# Minibinder variants against an alphaproteobacterial thioesterase domain-containing protein

The target was a thioesterase domain-containing protein from Alphaproteobacteria.

Target sequence: MTTHEELLARLNADLPPSGILLGAEILELDPSGRVRMSFVATPAFCNPNGTVQGGIVAAMLDDAAEMACVADAGKRIFVATIEMKVSFLLPAKAGKLYAEGRVIKRGRMIAFLEADLFDGEGALLARMTSTAAPRAF

Starting minibinder: SREQLRRLIQDVRDSRNESELLANIERAADFADANGLSEEIDDLAAATVLRMAALKLPLTPDLSAAFERLEAINAQ

Predicted starting complex, target first:
């Protein structure tokens, strides 16, 4: 059993409150600093036209970027977002959504991160770049 | 000394392009390193990130090298 397989299991067993709210699940946690996650978008997250609120989409992307930083670190760390930029490319619908997070560069002071959100058919819904301050617990 | 570093960090916040940003980071980093002000490097790093966002700059090789230097100073 690899260290990242153990970390994945622990993270899924002890999700933060925001992860629980978003229906988060870590599907893959790669030592190269990549993560794949799923989320469950409920009707409560939607605008009146039935699409998921952009702020909720951004929260899913931010969570995936944070988990990518955890994957790169190989342990649970605190990641404080400094800035994020989101491009909303297609409307997100209620249901299961998938995110891929990736570390571009992680130092002790600043991490540069990316994340993409997809629907269940693989369509790219949104794309994010961000910077964050990783910290030990 | 900390007051002078804060002024140099303000120059980072006011940078108009990547060339100025890099020069201002170097000046602030040189001063912090020479004066043992490693604790203030977090502020310099954050200011740099926010200015890159304002200027719509990607993480270029030169900026990446600048962050590596800030990290080395911070670790002292």
């Amino acid at each position: 059993m690899t260290t990242h397989e153990e970390l994945l299991a622990r993270l899924n067993a002890d999700l933060p409150p925001s992860g629980i709210l978003l229906g988060a699940e870590i599907l893959e946690l790669d030592p190269s600093g990549r993560v794949r996650m799923s989320f469950v978008a409920t009707p409560a997250f939607c605008n009146p036209n039935g699409t998921v609120q952009g702020g909720i989409v951004a929260a899913m992307l931010d969570d995936a970027a944070e988990m990518a930083c955890v994957a790169d670190a190989g342990k649970r760390i605190f990641v404080a977002t400094i800035e994020m930029k989101v491009s909303f490319l297609l409307p997100a619908k209620a249901g299961k959504l998938y995110a891929e997070g990736r570390v571009i560069k992680r130092g002790r002071m600043i991490a540069f991160l990316e994340a993409d959100l997809f629907d269940g058919e693989g369509a790219l819904l949104a794309r994010m770049t961000s910077t964050a301050a990783p910290r030990a617990f | 000394s900390r007051e002078q570093l804060r002024r140099l960090i303000q120059d980072v916040r006011d940078s108009r392009n990547e060339s100025e940003l890099l020069a201002n980071i170097e000046r602030a980093a040189d001063f912090a390193d020479a004066n043992g002000l490693s604790e203030e490097i977090d502020d310099l790093a954050a200011a740099t990130v926010l200015r890159m966002a304002a200027l719509k700059l990607p993480l270029t090789p030169d900026l990446s090298a600048a962050f590596e230097r800030l990290e080395a100073i911070n670790a002292q």

All structures and binding effects described here were computed, and none was measured.

## Binder helix 4

Step 1 made the mutation Phe67Val in helix 4 of the starting design, which served as the first template (the best design so far, on which each step was built). That design had no reliable placement on the target, so no contacts could be assigned to Phe67. Compared with the template, the predicted binding outcome was a wash. The smaller, branched valine left the placement just as uncertain, and the mutation was not kept.

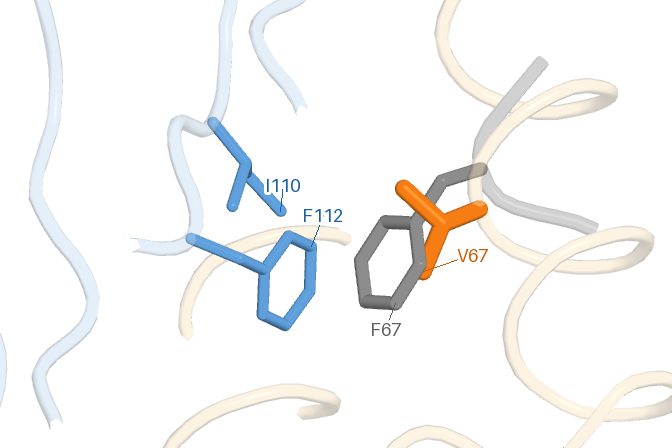
Binder mutation Phe67Val near target Ile110 and Phe112, with the old side chain in gray, the new one in orange and the target's residues in blue. The close-ups each come from a single predicted structure, whose polar contacts are dashed; the description keeps to bonds found in a majority of the models.

Step 2 introduced Asn74Ile farther along the same helix, where the old residue likewise had no assignable partners. The change was predicted to be neutral for binding. The binder still lacked a well-defined position, which suggested that trading this amide for a hydrophobic side chain was not enough to establish an interface. Asn74 stayed.

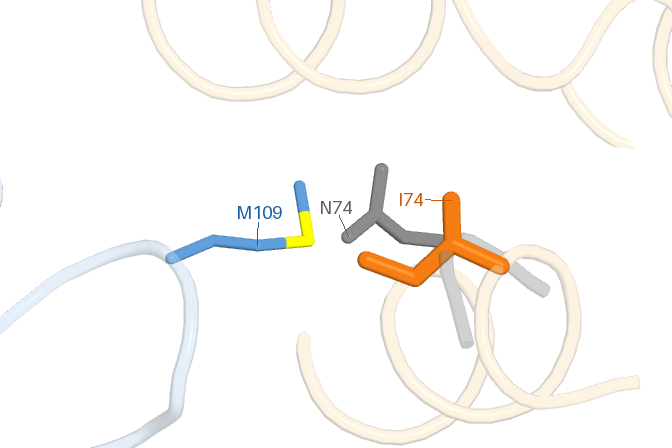
Binder mutation Asn74Ile, shown with target Met109.

Step 3 shortened an acidic side chain in helix 4 by one methylene group, through Glu71Asp. The contacts of Glu71 were also unknown. With Glu71Asp in place, predicted binding was far stronger than for the template. The binder now took up a well-defined position, with Asp71 resting against target Gly107 and Arg108 and hydrogen bonding to the backbone of target Arg108 and Met109. Backbone NH groups in a loop can cradle a carboxylate, and aspartate probably had the reach to meet them where glutamate was too long and flexible. This variant became the template.

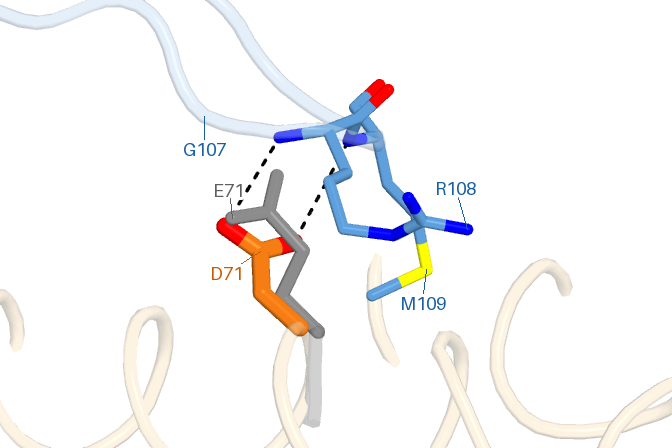
Binder mutation Glu71Asp beside target Gly107, Arg108 and Met109.

Step 4 made Phe67Ser in helix 4. In the new template, the ring of Phe67 lay against target Ile110 and Phe112. With serine in place, predicted binding fell sharply. The complex could no longer be modelled with confidence, probably because a small polar side chain could not cover those two hydrophobic residues. The neutral result for valine in step 1 did not conflict with this, since that template had no defined interface to lose. Phe67 was retained.

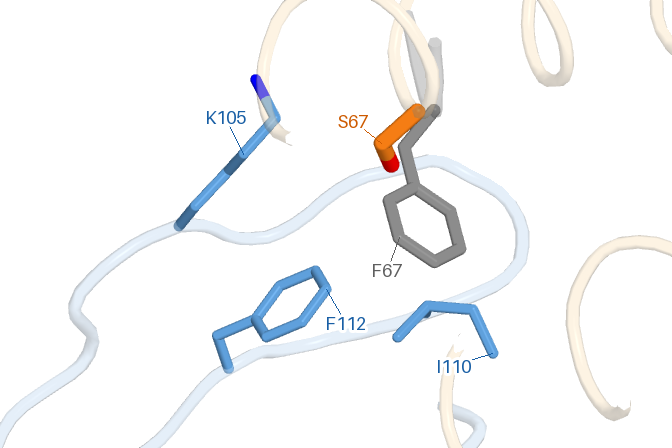
Binder mutation Phe67Ser, with target Lys105, Ile110 and Phe112.

## Binder helix 3 and the adjoining loop

Step 5 tested Val49Ala in helix 3, where the valine touched target Ile110 and Thr131. Against the template, the computed outcome for binding was about even. Ala49 kept the contact with Thr131 but no longer reached Ile110. Elsewhere, binder Met52 settled against target Phe112, and binder Asp71 lost its hydrogen bond to the backbone of target Met109. These gains and losses may have roughly cancelled. The template kept Val49.

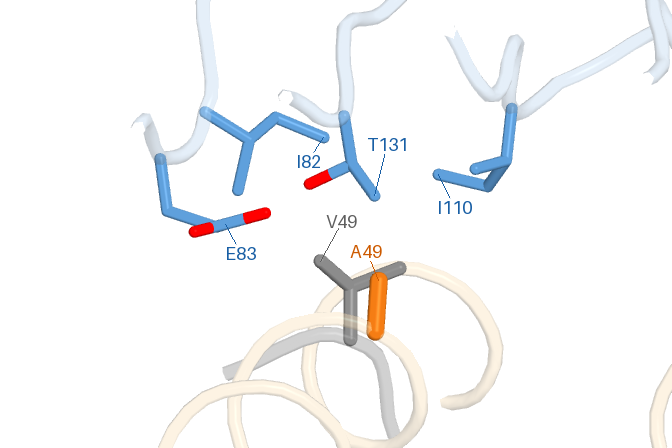
Binder mutation Val49Ala among target Ile82, Glu83, Ile110 and Thr131.

Step 6 combined Met52Arg in helix 3 with Leu59Ser in the loop that followed it. Met52 had only grazed target Phe112, while Leu59 sat against target Lys105 and Phe112. The pair was predicted to hurt binding badly, and no reliable bound arrangement remained. Serine may have removed useful hydrophobic packing, and arginine may have brought an unwelcome charge near the target's aromatic ring, but the two effects could not be separated. Neither mutation was kept.

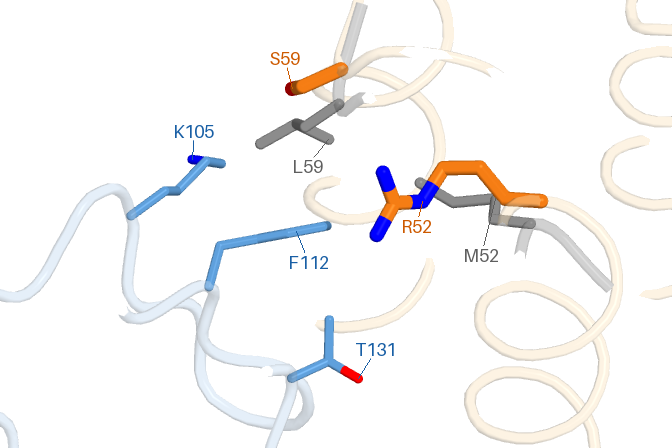
Binder mutations Leu59Ser and Met52Arg, with target Lys105, Phe112 and Thr131.

Step 7 placed methionine at two binder positions, through Val49Met and Leu59Met. Val49 had contacted target Ile110 and Thr131, and Leu59 had contacted target Lys105 and Phe112. With both in place, modelled binding was far weaker than for the template. The variant had no dependable placement and was dropped. Both positions had stayed hydrophobic, so side-chain shape probably mattered at one or both, methionine being longer and more flexible than the branched residues it replaced.

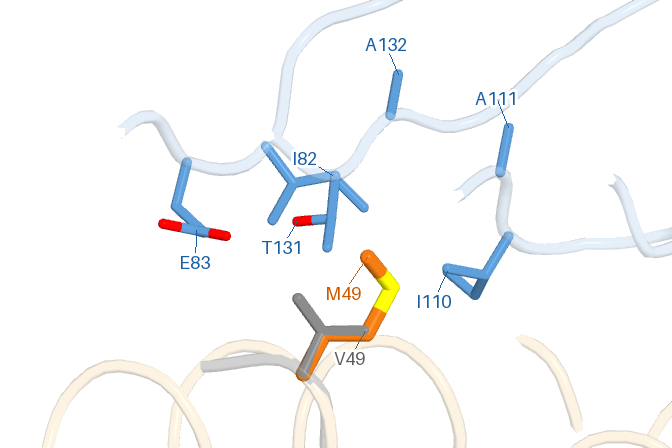
Binder mutation Val49Met, with the variant laid onto the template's pose near target Ile82, Glu83, Ile110 and Thr131.

Step 8 paired Arg16Glu, in a binder loop that made no consistent contact with the target, with Ala45Lys in helix 3. The methyl group of Ala45 had nestled against target Met109 and Ile110. With the two mutations in place, predicted binding fell steeply, and the binder's position became uncertain. A long, charged lysine in the space of a methyl group was the likelier cause, although the charge reversal at position 16 could not be ruled out. The template was unchanged.

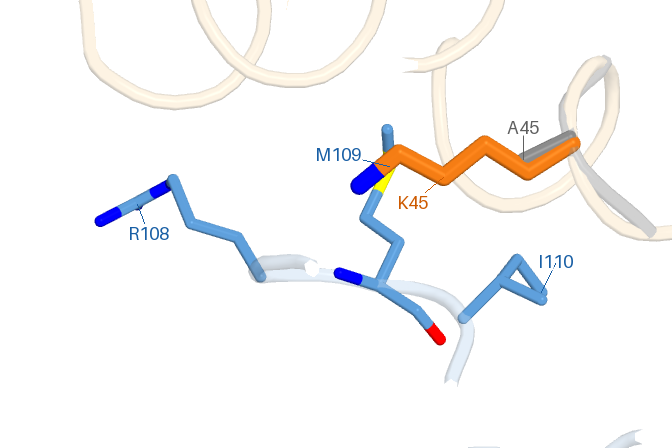
Binder mutation Ala45Lys, with the variant superimposed on the template's pose beside target Arg108, Met109 and Ile110.

Step 9 made Leu59Tyr alone, replacing the loop leucine that leaned on target Lys105 and Phe112. Relative to the template, the predicted binding outcome was a large loss. The model gave no trustworthy contacts for Tyr59. Its rigid ring and hydroxyl group may have fitted poorly where leucine met the target's lysine and phenylalanine. This reading agreed with steps 6 and 7, and here the loss could be assigned to position 59 itself. Leu59 stayed.

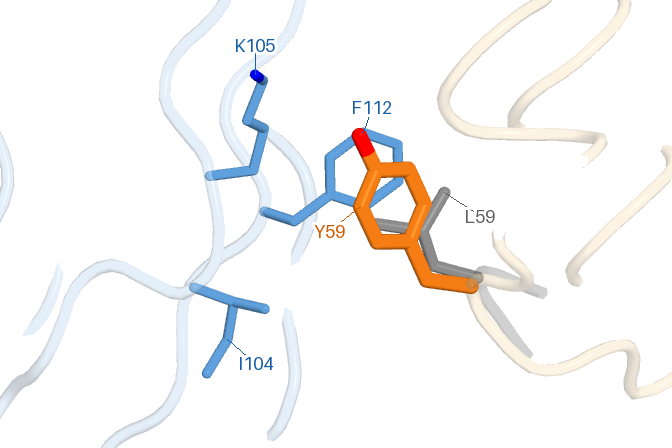
Binder mutation Leu59Tyr next to target Ile104, Lys105 and Phe112.

## Around target Lys105 and the loop from Gly107 to Ile110

Step 10 introduced Glu68Asp in helix 4, where the glutamate formed a salt bridge with target Lys105. The change was predicted to help binding. Asp68 made the same salt bridge, so the contacts alone did not explain the gain. One possibility was that the shorter side chain gave up less freedom of movement in pairing with the lysine. The variant, carrying both Asp68 and Asp71, became the template.

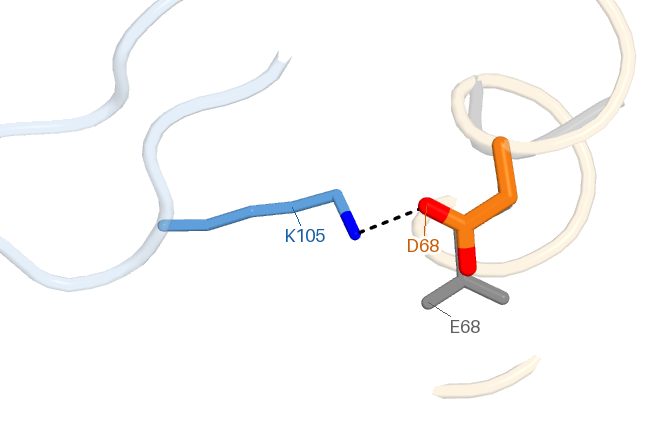
Binder mutation Glu68Asp, shown with target Lys105.

Step 11 combined Asn17Ser with Val49Ala. Binder Asn17 lay in a loop with no lasting target contact, and Val49 in helix 3 touched target Ile110 and Thr131. With the pair in place, computed binding was far weaker than for the template. Ser17 also made no lasting contact, while Ala49 kept Ile110 and lost Thr131. As in step 5, binder Met52 gained contact with target Phe112, and binder Asp71 lost its hydrogen bond to the backbone of target Met109.

These shifts did not account for the size of the drop, because Val49Ala alone had been about neutral. The difference could have come from Asn17Ser, from the Asp68 background or from the combination. Neither mutation was carried forward.

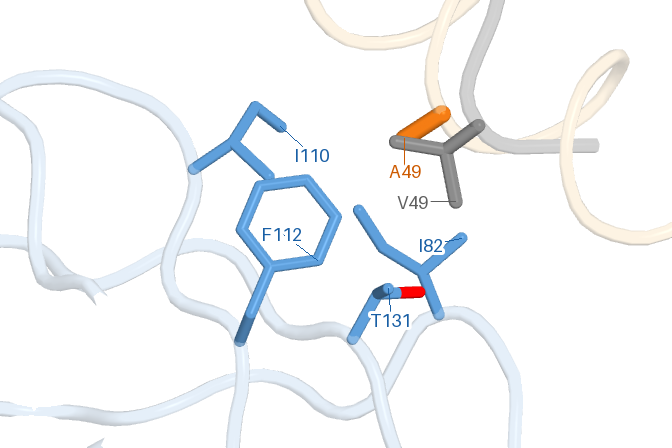
Binder mutation Val49Ala, with target Ile82, Ile110, Phe112 and Thr131.

Step 12 changed two neighbors in helix 4, through Leu70Val and Asp71Trp. Leu70 had only brushed target Met109, whereas Asp71 lay against target Gly107 and Arg108 and hydrogen bonded to that loop's backbone. With these mutations in place, predicted binding dropped heavily, and the complex lost its defined arrangement. Tryptophan is bulky and cannot accept hydrogen bonds as a carboxylate does, which made it the more plausible cause in light of step 3, though Leu70Val was not tested alone. Both were discarded.

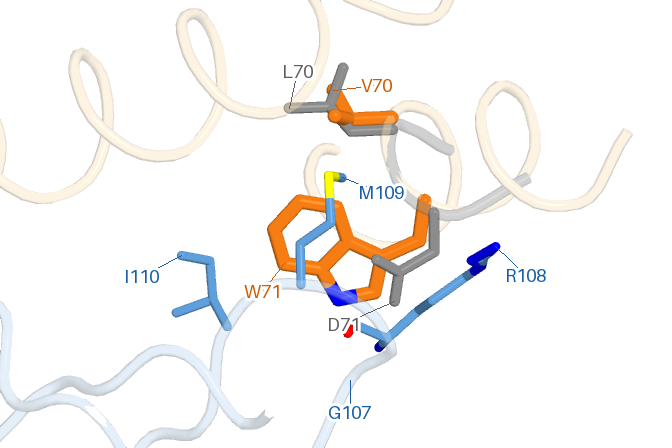
Binder mutations Asp71Trp and Leu70Val, with the variant laid onto the template's pose by target Gly107, Arg108, Met109 and Ile110.

## Both helices around target Met109 and Ile110

Step 13 made Ile41Trp in helix 3, where the isoleucine pressed against target Met109. Compared with the template, the modelled binding outcome was a loss. Despite its size, Trp41 made only marginal contact with Met109, and binder Ala75 lost its contact with target Arg108. The large ring may have been unable to take the isoleucine's place, nudging the binder enough to affect helix 4. The mutation was not kept.

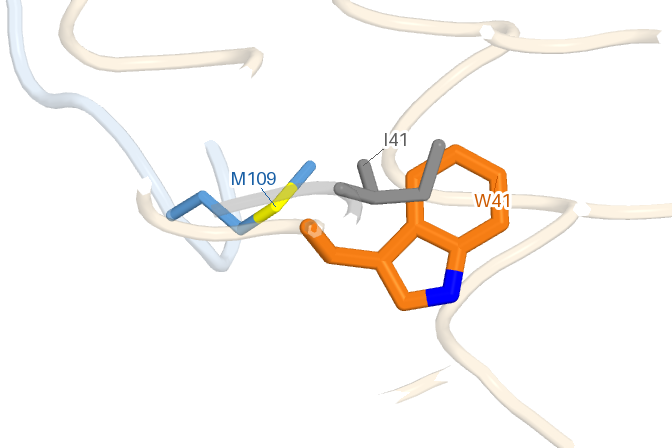
Binder mutation Ile41Trp near target Met109.

Step 14 tested Asp42Leu at the next position in helix 3, where the aspartate scarcely reached target Met109. The change was computed to be neutral for binding. Leu42 did sit against the methionine, a chemically reasonable partner, but the added hydrophobic contact was apparently not enough to give a net benefit. The template remained as it was.

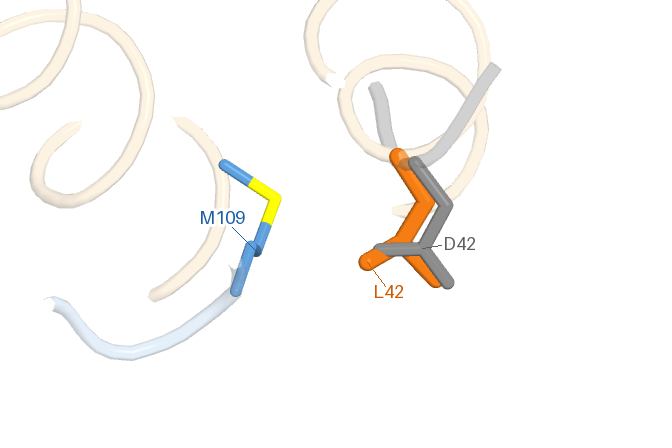
Binder mutation Asp42Leu beside target Met109.

Step 15 joined Val49Trp in helix 3 with Ala75Asp near the end of helix 4. Val49 had rested on target Ile110 and Thr131, and Ala75 on target Arg108. With both in place, predicted binding was much weaker than for the template, and the binder could not be placed reliably. Tryptophan may have been too large for the valine's space. Any attraction between Asp75 and the target arginine evidently did not make up the loss, and the aspartate could have contributed to it. The pair was dropped.

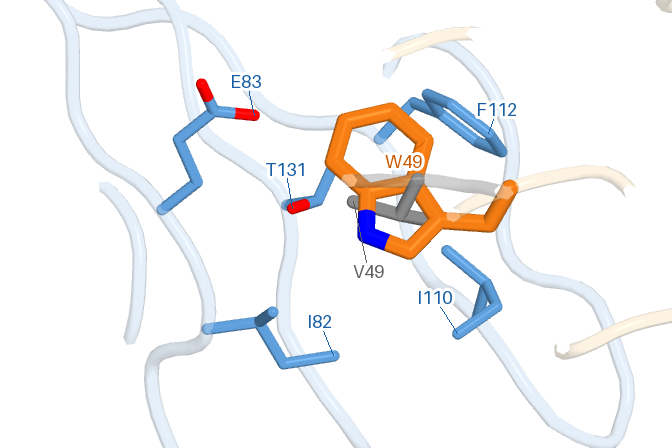
Binder mutation Val49Trp among target Ile82, Glu83, Ile110, Phe112 and Thr131.

Step 16 made Phe67Met and Leu70Pro, both in helix 4. Phe67 had covered target Ile110 and Phe112, and Leu70 had made only glancing contact with target Met109. With the two in place, expected binding fell a long way, leaving no credible model of the contacts. Proline lacks a backbone NH and may have distorted the helix right beside binder Asp71, while methionine may have been a poor substitute for the flat aromatic ring. Either could have been responsible, and neither was kept.

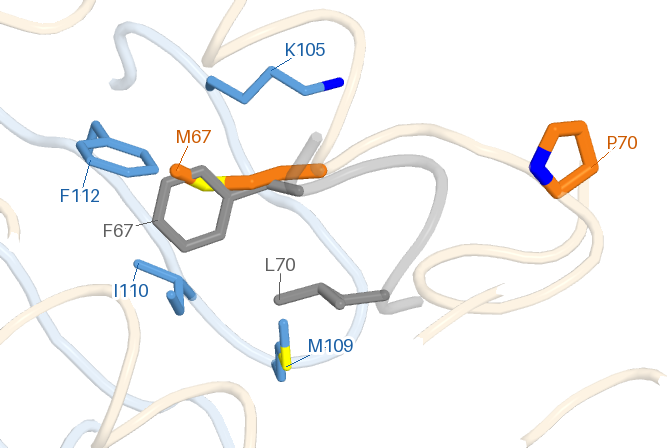
Binder mutations Phe67Met and Leu70Pro, with target Lys105, Met109, Ile110 and Phe112.

Step 17 combined Val49Arg with Ala75Gly, replacing the helix 3 valine that touched target Ile110 and Thr131 and the helix 4 alanine that touched target Arg108. Against the template, the predicted binding outcome was a heavy loss, with no settled position for the binder. Arginine probably brought too much bulk and charge to a largely nonpolar contact, and glycine may have loosened the helix end. Every larger residue tried at position 49 had accompanied a large predicted loss, though always alongside a second mutation. The template stood.

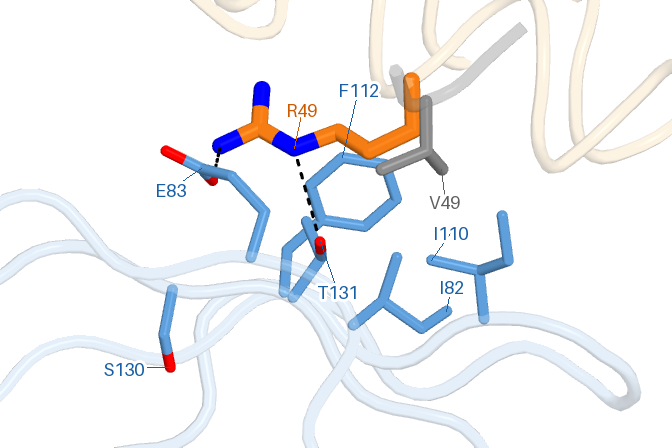
Binder mutation Val49Arg, with target Ile82, Glu83, Ile110, Phe112, Ser130 and Thr131.

Step 18 introduced Ile41Val and Asp42Val together in helix 3. Ile41 had lain against target Met109, which Asp42 only skimmed. The double change was predicted to help binding. Both valines contacted Met109, and two compact hydrophobic side chains may have formed a better-fitting surface for it. Leu42 had also made this contact without a gain, so the benefit probably depended on valine's shape, on the smaller residue at position 41 or on both. Neither mutation could be credited alone, and both were carried forward.

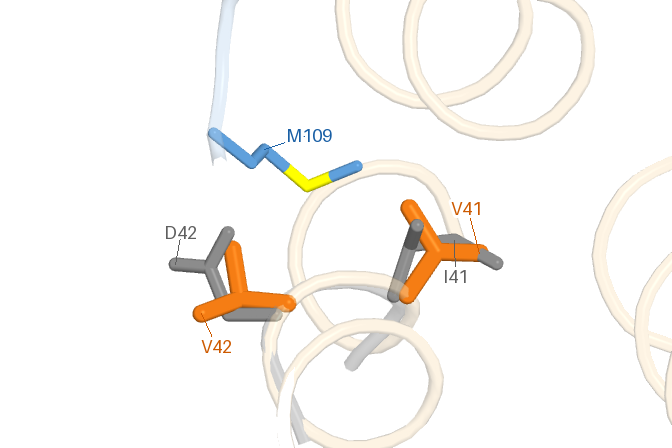
Binder mutations Ile41Val and Asp42Val, shown with target Met109.

## The interface as a whole

The step 18 variant ranked highest in the series. It differed from the start by Ile41Val, Asp42Val, Glu68Asp and Glu71Asp, had a confidently modelled interface, and was predicted to bind far better than the starting design.

Final minibinder: SREQLRRLIQDVRDSRNESELLANIERAADFADANGLSEEVVDLAAATVLRMAALKLPLTPDLSAAFDRLDAINAQ

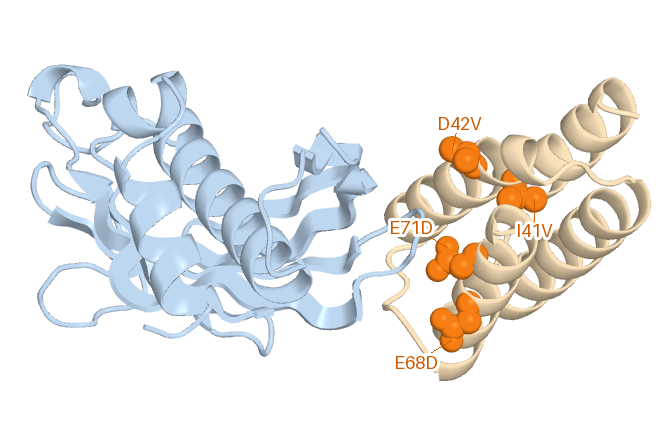
The whole final complex, with the target in pale blue, the binder in pale orange and the side chains that differ from the start as orange spheres.

The predictions favored a binder that held the target's loop from Gly107 to Ile110 with two helices and extended onto the nearby strands. The clearest preference was for aspartate at binder position 71, where it hydrogen bonded to the loop backbone. Aspartate also ranked above glutamate at binder position 68, opposite target Lys105.

The favored hydrophobic contacts were Phe67 against target Ile110 and Phe112, and Leu59 against target Lys105 and Phe112. Along binder helix 3, the predictions leaned toward compact nonpolar residues: Val41 and Val42 on target Met109, Ala45 on target Met109 and Ile110, and Val49 on target Ile110 and Thr131.

Other modelled contacts were never tested singly in a well-placed binder. Binder Leu50 and Ala53 touched target Ile82 and Glu83, respectively, and binder Ser64 hydrogen bonded to target Lys105. Binder Asn74 hydrogen bonded to target Arg108 and touched target Met109, while binder Ala75 rested on that same arginine.

Single mutations gave the firmest evidence on what to avoid in the binder: the predictions disfavored glutamate at 71, serine at 67, tyrosine at 59 and tryptophan at 41. With less certainty, because the mutations came in pairs, they also argued against long or charged residues at 45 and 49, tryptophan at 71 and proline within helix 4. Overall, they favored short acids at the loop backbone and the lysine, with closely fitting hydrophobic side chains around them and no added bulk.